# Fitting an antibody around an aspartate on a NifB/NifX protein

A helical aspartate was the most distinctive residue of this site on a NifB/NifX family molybdenum-iron cluster-binding protein from Cerasicoccus. Its negative charge lay just ahead of a loop bearing leucine and isoleucine. The binder was an antibody Fv, with VH and VL each numbered sequentially. All structures and binding outcomes here came from computation, with nothing measured at the bench.

Target: MTITQNIHRLAVPVETNDGLDSKICPHFGKAPFFALVDTDGSNFECLTAESARLTGECAPIQGLTQRGCRILFGQNMGRGALLRAHEAGLLIFHAAGCRTVAEILKVHQDGLSIDLPDSALCDHHEHGHHHGHDHCECEH

Starting Fv: VH: EVQLLESGGGLVQPGGSLRLSCAASGLTSDDYMSTWVRQAPGKGLEWVSGITQKRGSTYYADSVKGRFTISRDNSKNTLYLQMNSLRAEDTAVYYCAKVKYGQGTFEYWGQGTLVTVSS VL: DIQMTQSPSSLSASVGDRVTITCRSSQGNNILVAWYQQKPEKAPQSLIYATTNLQSGVPSRFSGSGSGTDFTLTISNLQPEDFATYYCQQFDVGPFTFGGGTKVEIK

The two are predicted to dock like this:
Amino acid sequence: MTITQNIHRLAVPVETNDGLDSKICPHFGKAPFFALVDTDGSNFECLTAESARLTGECAPIQGLTQRGCRILFGQNMGRGALLRAHEAGLLIFHAAGCRTVAEILKVHQDGLSIDLPDSALCDHHEHGHHHGHDHCECEH
Amino acid sequence: EVQLLESGGGLVQPGGSLRLSCAASGLTSDDYMSTWVRQAPGKGLEWVSGITQKRGSTYYADSVKGRFTISRDNSKNTLYLQMNSLRAEDTAVYYCAKVKYGQGTFEYWGQGTLVTVSS
Amino acid sequence: DIQMTQSPSSLSASVGDRVTITCRSSQGNNILVAWYQQKPEKAPQSLIYATTNLQSGVPSRFSGSGSGTDFTLTISNLQPEDFATYYCQQFDVGPFTFGGGTKVEIK
Repeated sequence: MTITQNIHRLAVPVETNDGLDSKICPHFGKAPFFALVDTDGSNFECLTAESARLTGECAPIQGLTQRGCRILFGQNMGRGALLRAHEAGLLIFHAAGCRTVAEILKVHQDGLSIDLPDSALCDHHEHGHHHGHDHCECEH
Repeated sequence: EVQLLESGGGLVQPGGSLRLSCAASGLTSDDYMSTWVRQAPGKGLEWVSGITQKRGSTYYADSVKGRFTISRDNSKNTLYLQMNSLRAEDTAVYYCAKVKYGQGTFEYWGQGTLVTVSS
Repeated sequence: DIQMTQSPSSLSASVGDRVTITCRSSQGNNILVAWYQQKPEKAPQSLIYATTNLQSGVPSRFSGSGSGTDFTLTISNLQPEDFATYYCQQFDVGPFTFGGGTKVEIK
């Protein structure tokens, strides 16, 4: 049974709280808000990033998981956040050209969600001239 | 083995109509979006239209919107493209193709059927 | 409304050469790109999905890279069977867009 055949809760990093019209934030770790919604479009909730995080958490992976999220959408995600999301058993998709939560829902409901590839990992360490930083400090 | 076979191409005058069909076999999964992609002689690939498997949502390139209609008959595993108000620039080989979920790529392609629009 | 501008439109190369083909998106960043090979009178075949991932059965001499709006297909150690036309493709909500193609010819 695939995730697209059942109703599950998904989380999207967003720039604003405008319901399903909320604009996707391209950088998971920098998102000011997270939109939570069931895959059928019901039960919309928007959290500030601070409210989504558990104490001591850089990206809100555990916090979103505890709120019942099983699906995560993103465009750029830090390696540490990605690792923790995999450890939590989350399904992780790329937002691939979507601009709003509503567009993500349409793409997902149509079965066109694209798995988050290695090329979507944040390259927030500097352009290779600087001492690179190596792990999940919410660095973008 | 997955096979896609297009039919219905031919010669038609500008302003005319034509209906393409694509018969699918060997594909037992619901994990694909059905599409039409065309290629004018000596030119590149152009996506034309798509229809999703479960919801039947339809998508069209701007160049064909309002003139072409994609549809399907799941009982026959057949995809259709109704082409109306044909123009010379619609001359192309038309491919049926299936887009794989999770990858977003055109994984299965037919052999193509030629549509020629000329006086 | 996304255009994929592919360059060069053609190139000549010899067996053993390293070939680089580029594709640029007209808008957006963080899009995903696929690459296809098409031989004369044949349907295209998928090589690369999601910018960097090789399709099953594709030789490791093919590689994809890129981010933002600029994407590259590289063929190292060009073989006789690699003389073909290559297309990039992006996914957007609703429409798929292909690049104009790059014909790789034997020198």

At the start, VH T52, R55, S57 and Y59 surrounded that aspartate, D110, while VH M33 and Y101 met the target's L112. Each variant was compared with the baseline, the best design up to that point. Below, antibody residues carry VH or VL, and unprefixed residues belong to the target.

## VL N30Y

VL N30Y, in CDR-L1, ranked worse. The asparagine had rested against Q75 in a target loop. Tyrosine offered a broader surface, but the complex could not be placed reliably, leaving the cause unclear.

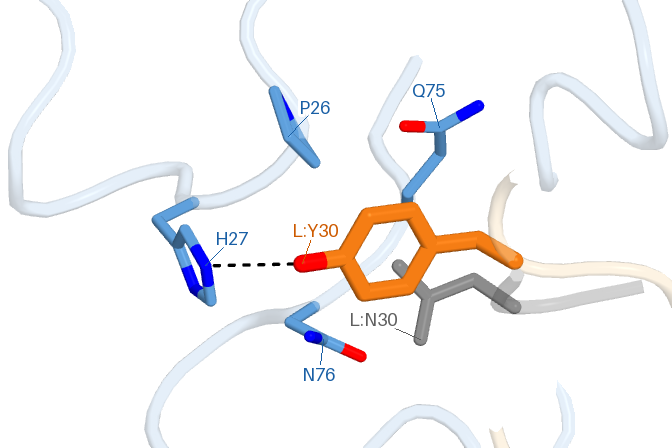
VL N30Y near P26, H27, Q75 and N76, with the old side chain gray, the new one orange and target residues blue. The close-ups each come from a single predicted structure, whose polar contacts are dashed; the text follows the consensus of the predictions, so the two can differ.

## VL N30Y and VL F91M

Pairing VL N30Y with VL F91M in CDR-L3 also ranked lower. Besides changing the residue beside Q75, this swapped a rigid ring lying against I114 for a flexible chain. No dependable pose emerged.

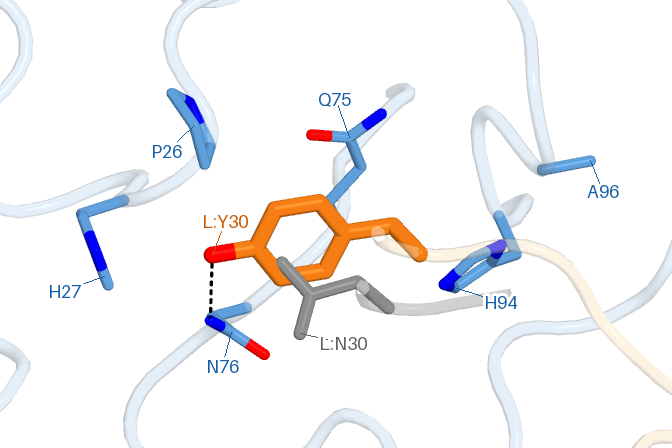
VL N30Y with P26, H27, Q75, N76, H94 and A96.

## VL L32G and VL D92E

VL L32G with VL D92E brought a predicted loss. The CDR-L1 leucine had covered H94, I114 and P117, whereas the CDR-L3 aspartate only grazed G97. Removing the leucine's nonpolar bulk seemed the likelier cause, though the replacements came together and the pose was uncertain.

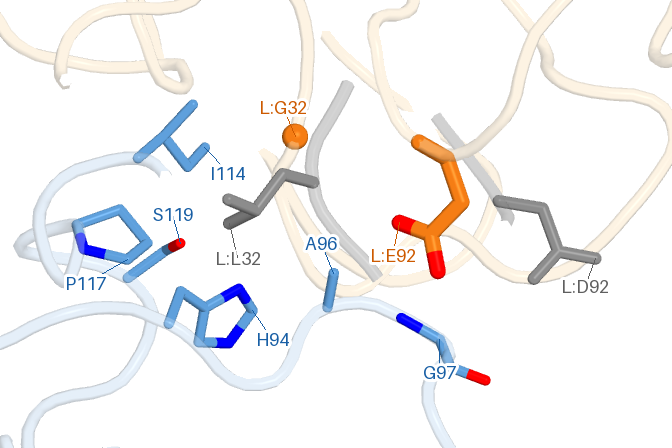
VL L32G and VL D92E near H94, G97, I114 and P117.

## VL F91M

With VL F91M alone, predicted affinity decreased. Methionine kept the position hydrophobic but gave no trustworthy pose. In this baseline, the flat ring may have been the better partner for I114.

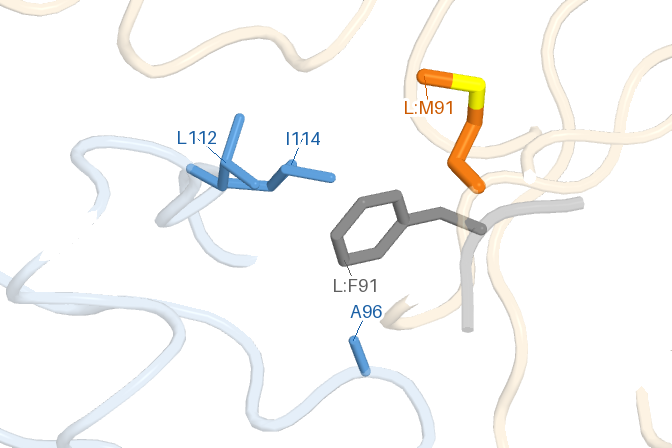
VL F91M beside A96, L112 and I114.

## VH Y59S and VL T52S

The combination of VH Y59S and VL T52S ranked worse, and its docking was unresolved. The CDR-H2 tyrosine had leaned on K106 and hydrogen-bonded to D110; the CDR-L2 threonine only brushed S119. Serine retained a hydroxyl but probably lacked the reach for the tyrosine's two jobs.

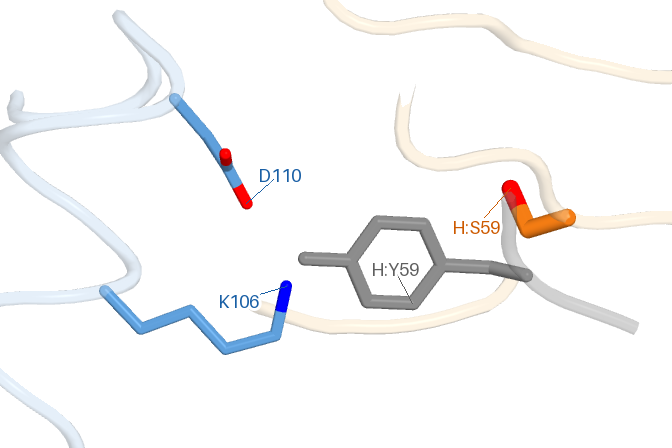
VH Y59S with K106 and D110.

## VH G104N and VL I31N

VH G104N plus VL I31N was predicted to bind more weakly. The CDR-H3 glycine had skimmed I114, and the CDR-L1 isoleucine had no steady partner on the target. A polar amide might have suited I114 poorly, but without a settled pose neither asparagine could be singled out.

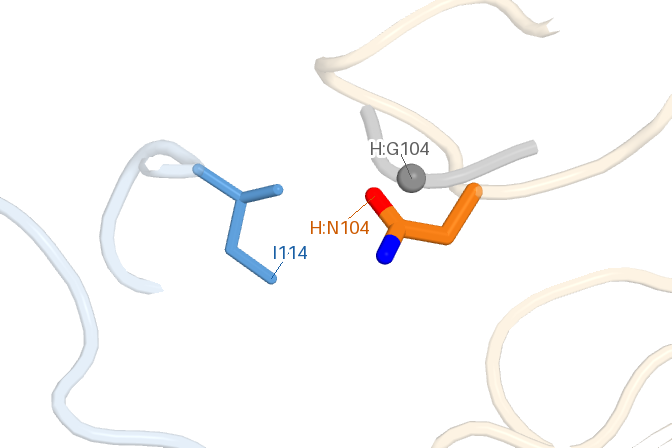
VH G104N next to I114.

## VH T52F

VH T52F ranked lower. The small CDR-H2 threonine had sat against D110, and the phenylalanine variant found no convincing placement. A large ring without a hydroxyl plausibly crowded the polar groups around that carboxylate.

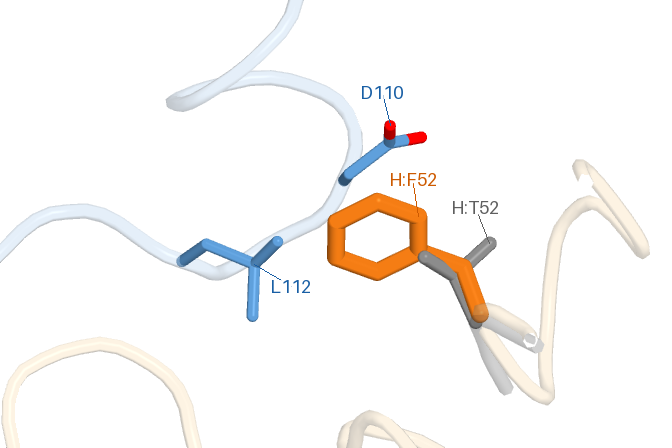
VH T52F near D110 and L112, laid onto the earlier design's pose.

## VL L32D and VL D92S

Predicted affinity fell with VL L32D and VL D92S. A charge replaced the leucine that had covered H94, I114 and P117, while serine replaced the aspartate near G97. The geometry was uncertain, but both losses involving VL L32 were consistent with a need for nonpolar bulk.

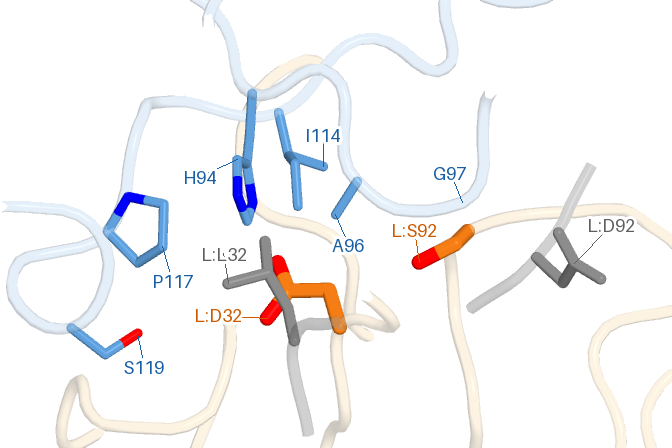
VL L32D and VL D92S near H94, G97, I114 and P117.

## VH R55H and VL F91A

VH R55H together with VL F91A ranked worse and yielded no reliable complex. The CDR-H2 arginine had lain along Q109 and formed a salt bridge with D110, a task ill suited to shorter, mostly neutral histidine. Alanine meanwhile removed the ring against I114, so either could have been responsible.

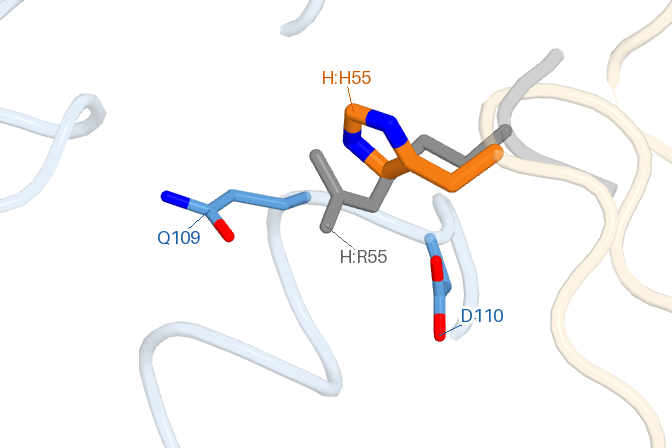
VH R55H near Q109 and D110, laid onto the earlier design's pose.

## VL N30Y and VL N53I

VL N30Y with VL N53I ranked better. The tyrosine spread across P26, Q75 and N76, where asparagine had reached only Q75. In CDR-L2, isoleucine exchanged a faint touch on P117 for nonpolar contact with A120, while VL L32 and VL A50 let go of P117.

Since the tyrosine alone had lost, VL N53I made the difference in this pairing, perhaps by helping the light chain settle. Both replacements entered the baseline.

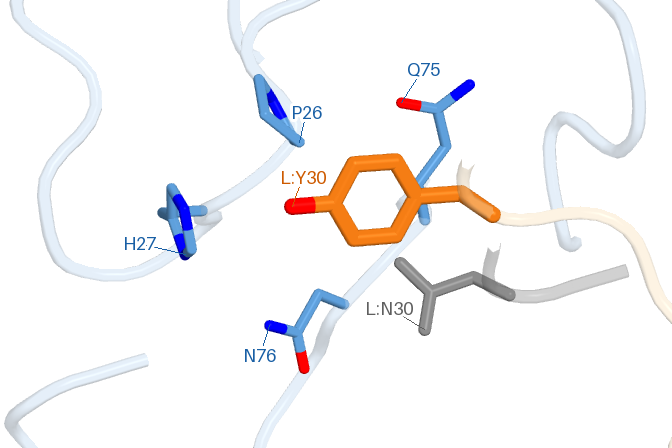
VL N30Y against P26, H27, Q75 and N76.

## VH G104V

VH G104V increased predicted affinity and was carried forward. Where glycine had hardly reached I114, valine nestled against both L112 and I114. VL I53 also picked up P117, and VL F91 left I114. A compact hydrocarbon side chain apparently suited this greasy patch, which would also fit the earlier loss involving asparagine.

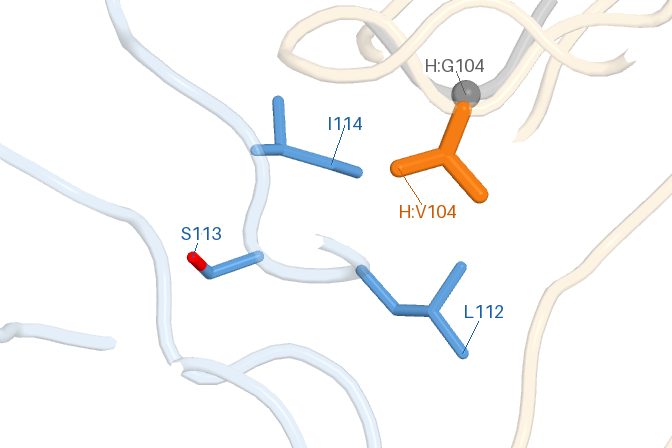
VH G104V beside L112, S113 and I114.

## VH R55K and VH G102L

VH R55K with VH G102L ranked far worse, with no credible pose. The arginine had hydrogen-bonded to Q109 and paired with D110; lysine kept the charge but offered fewer bonding geometries. The CDR-H3 glycine had made a backbone-to-backbone hydrogen bond with D115, a close approach that leucine may have obstructed.

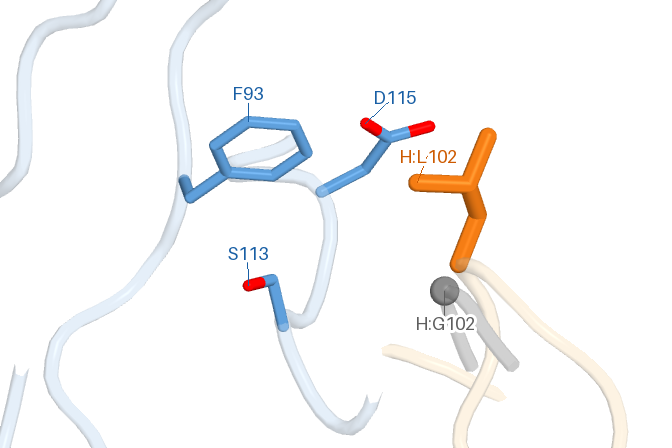
VH G102L near F93, S113 and D115.

## VL N29S

VL N29S left the ranking essentially unchanged. Neither side chain at this CDR-L1 position held a steady target contact. VH Y59 gained packing against D110 and VL L32 against A96, without evident benefit, so the baseline kept its asparagine.

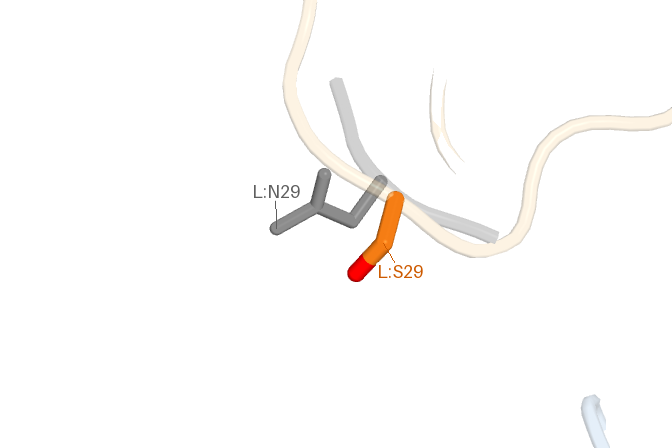
VL N29S, with no target residue close enough to draw.

## VL Y30N and VL I31N

A large predicted loss followed VL Y30N with VL I31N. In the baseline, the tyrosine had contacted P26, H27, Q75 and N76 and hydrogen-bonded to H27, while the isoleucine just reached A96. Losing the broad ring was a plausible cause, but the pose was unresolved, and VL I31N had appeared in another losing pair.

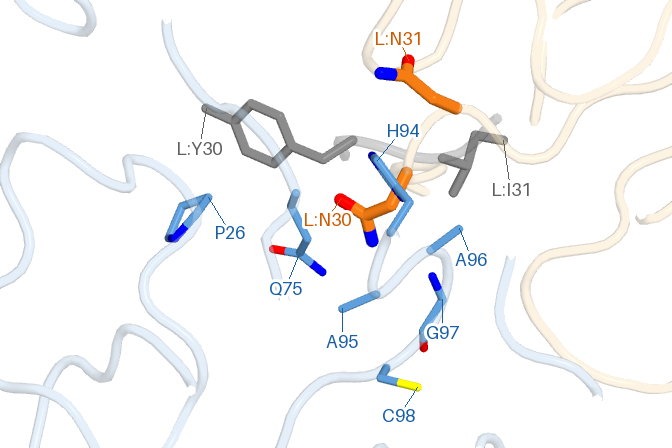
VL Y30N and VL I31N near P26, Q75 and A96, laid onto the earlier design's pose.

## VL F91M and VL P95L

VL F91M with VL P95L ranked far higher, and the pair joined the baseline. Phenylalanine had by then been touching V107 and L112; methionine kept only L112. Neither proline nor leucine at VL position 95 engaged the target steadily. VH T52 gained a hydrogen bond to D110, VH Y59 traded its bond to K106 for packing there and left L112, and VL Y30 released H27.

These contacts did not readily explain so large a gain. Methionine had lost in the starting design, so its value may have depended on the altered surroundings, or removing proline may have relaxed CDR-L3.

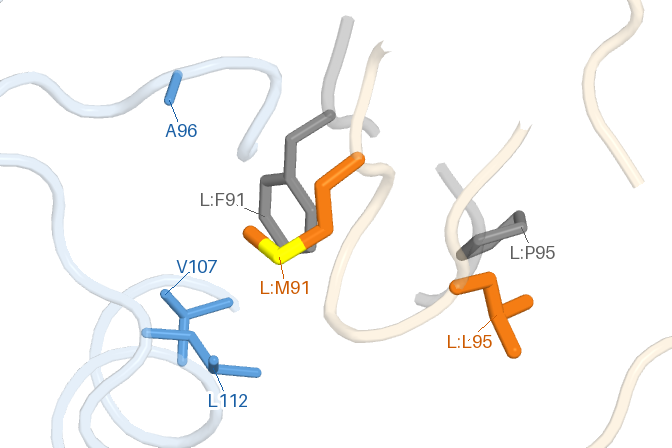
VL F91M and VL P95L, with A96, V107 and L112.

## VL M91F and VL V93G

VL M91F with VL V93G was predicted to bind much more weakly. The restored ring still met L112, but glycine only grazed A96 and V107, where valine had pressed against the helix at E103 and V107. The salt bridge from VL D92 to R99 disappeared, as did the VH T52 hydrogen bond to D110. VH Y59 moved its packing from K106 to L112. Lost helix contact and a looser CDR-L3 offered one explanation, although the ring's effect was not isolated.

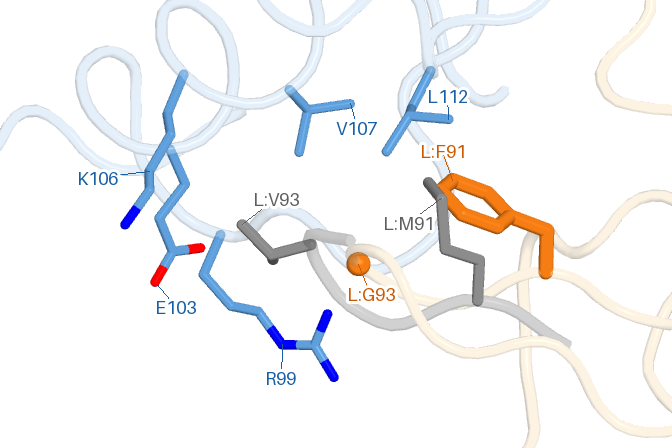
VL V93G and VL M91F near R99, E103, V107 and L112.

## The resulting design

The best design carried VH G104V and VL N30Y, N53I, F91M and P95L. It ranked far better than the start, and its interface was predicted with confidence.

Final Fv: VH: EVQLLESGGGLVQPGGSLRLSCAASGLTSDDYMSTWVRQAPGKGLEWVSGITQKRGSTYYADSVKGRFTISRDNSKNTLYLQMNSLRAEDTAVYYCAKVKYGQVTFEYWGQGTLVTVSS VL: DIQMTQSPSSLSASVGDRVTITCRSSQGNYILVAWYQQKPEKAPQSLIYATTILQSGVPSRFSGSGSGTDFTLTISNLQPEDFATYYCQQMDVGLFTFGGGTKVEIK

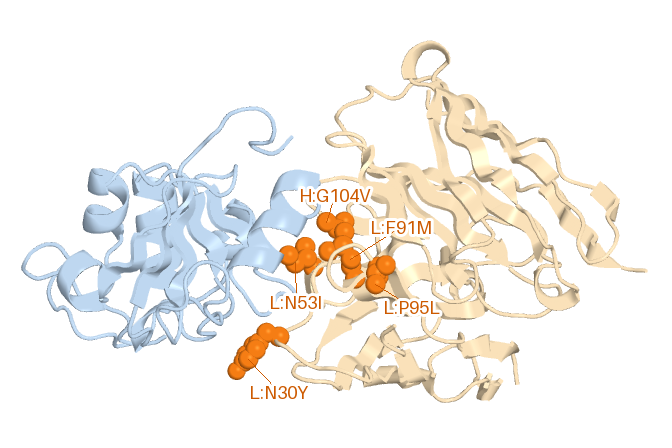
The final complex, with the target pale blue, the binder pale orange and side chains that differ from the start shown as orange spheres.

## What this target wanted

The predictions favored a polar cradle for D110, with arginine at VH 55 and hydroxyls from VH T52, S57 and Y59. Around L112 and I114 they favored nonpolar side chains: VH M33 and V104, and VL L32 and M91. Glycine at VH 102 accompanied the backbone bond to D115, while VL Y30 covered P26 and Q75, VL V93 met the helix, and VL D92 paired with R99.

Context mattered, since VL Y30 gained only alongside VL I53, and VL M91 only in a later baseline alongside VL L95. The predictions argued against a bulky ring at VH 52. More tentatively, because the evidence came from paired replacements, they disfavored shortening the side chains around D110, adding bulk at VH 102, placing polar groups against I114, and stripping VL L32 or V93 down to glycine.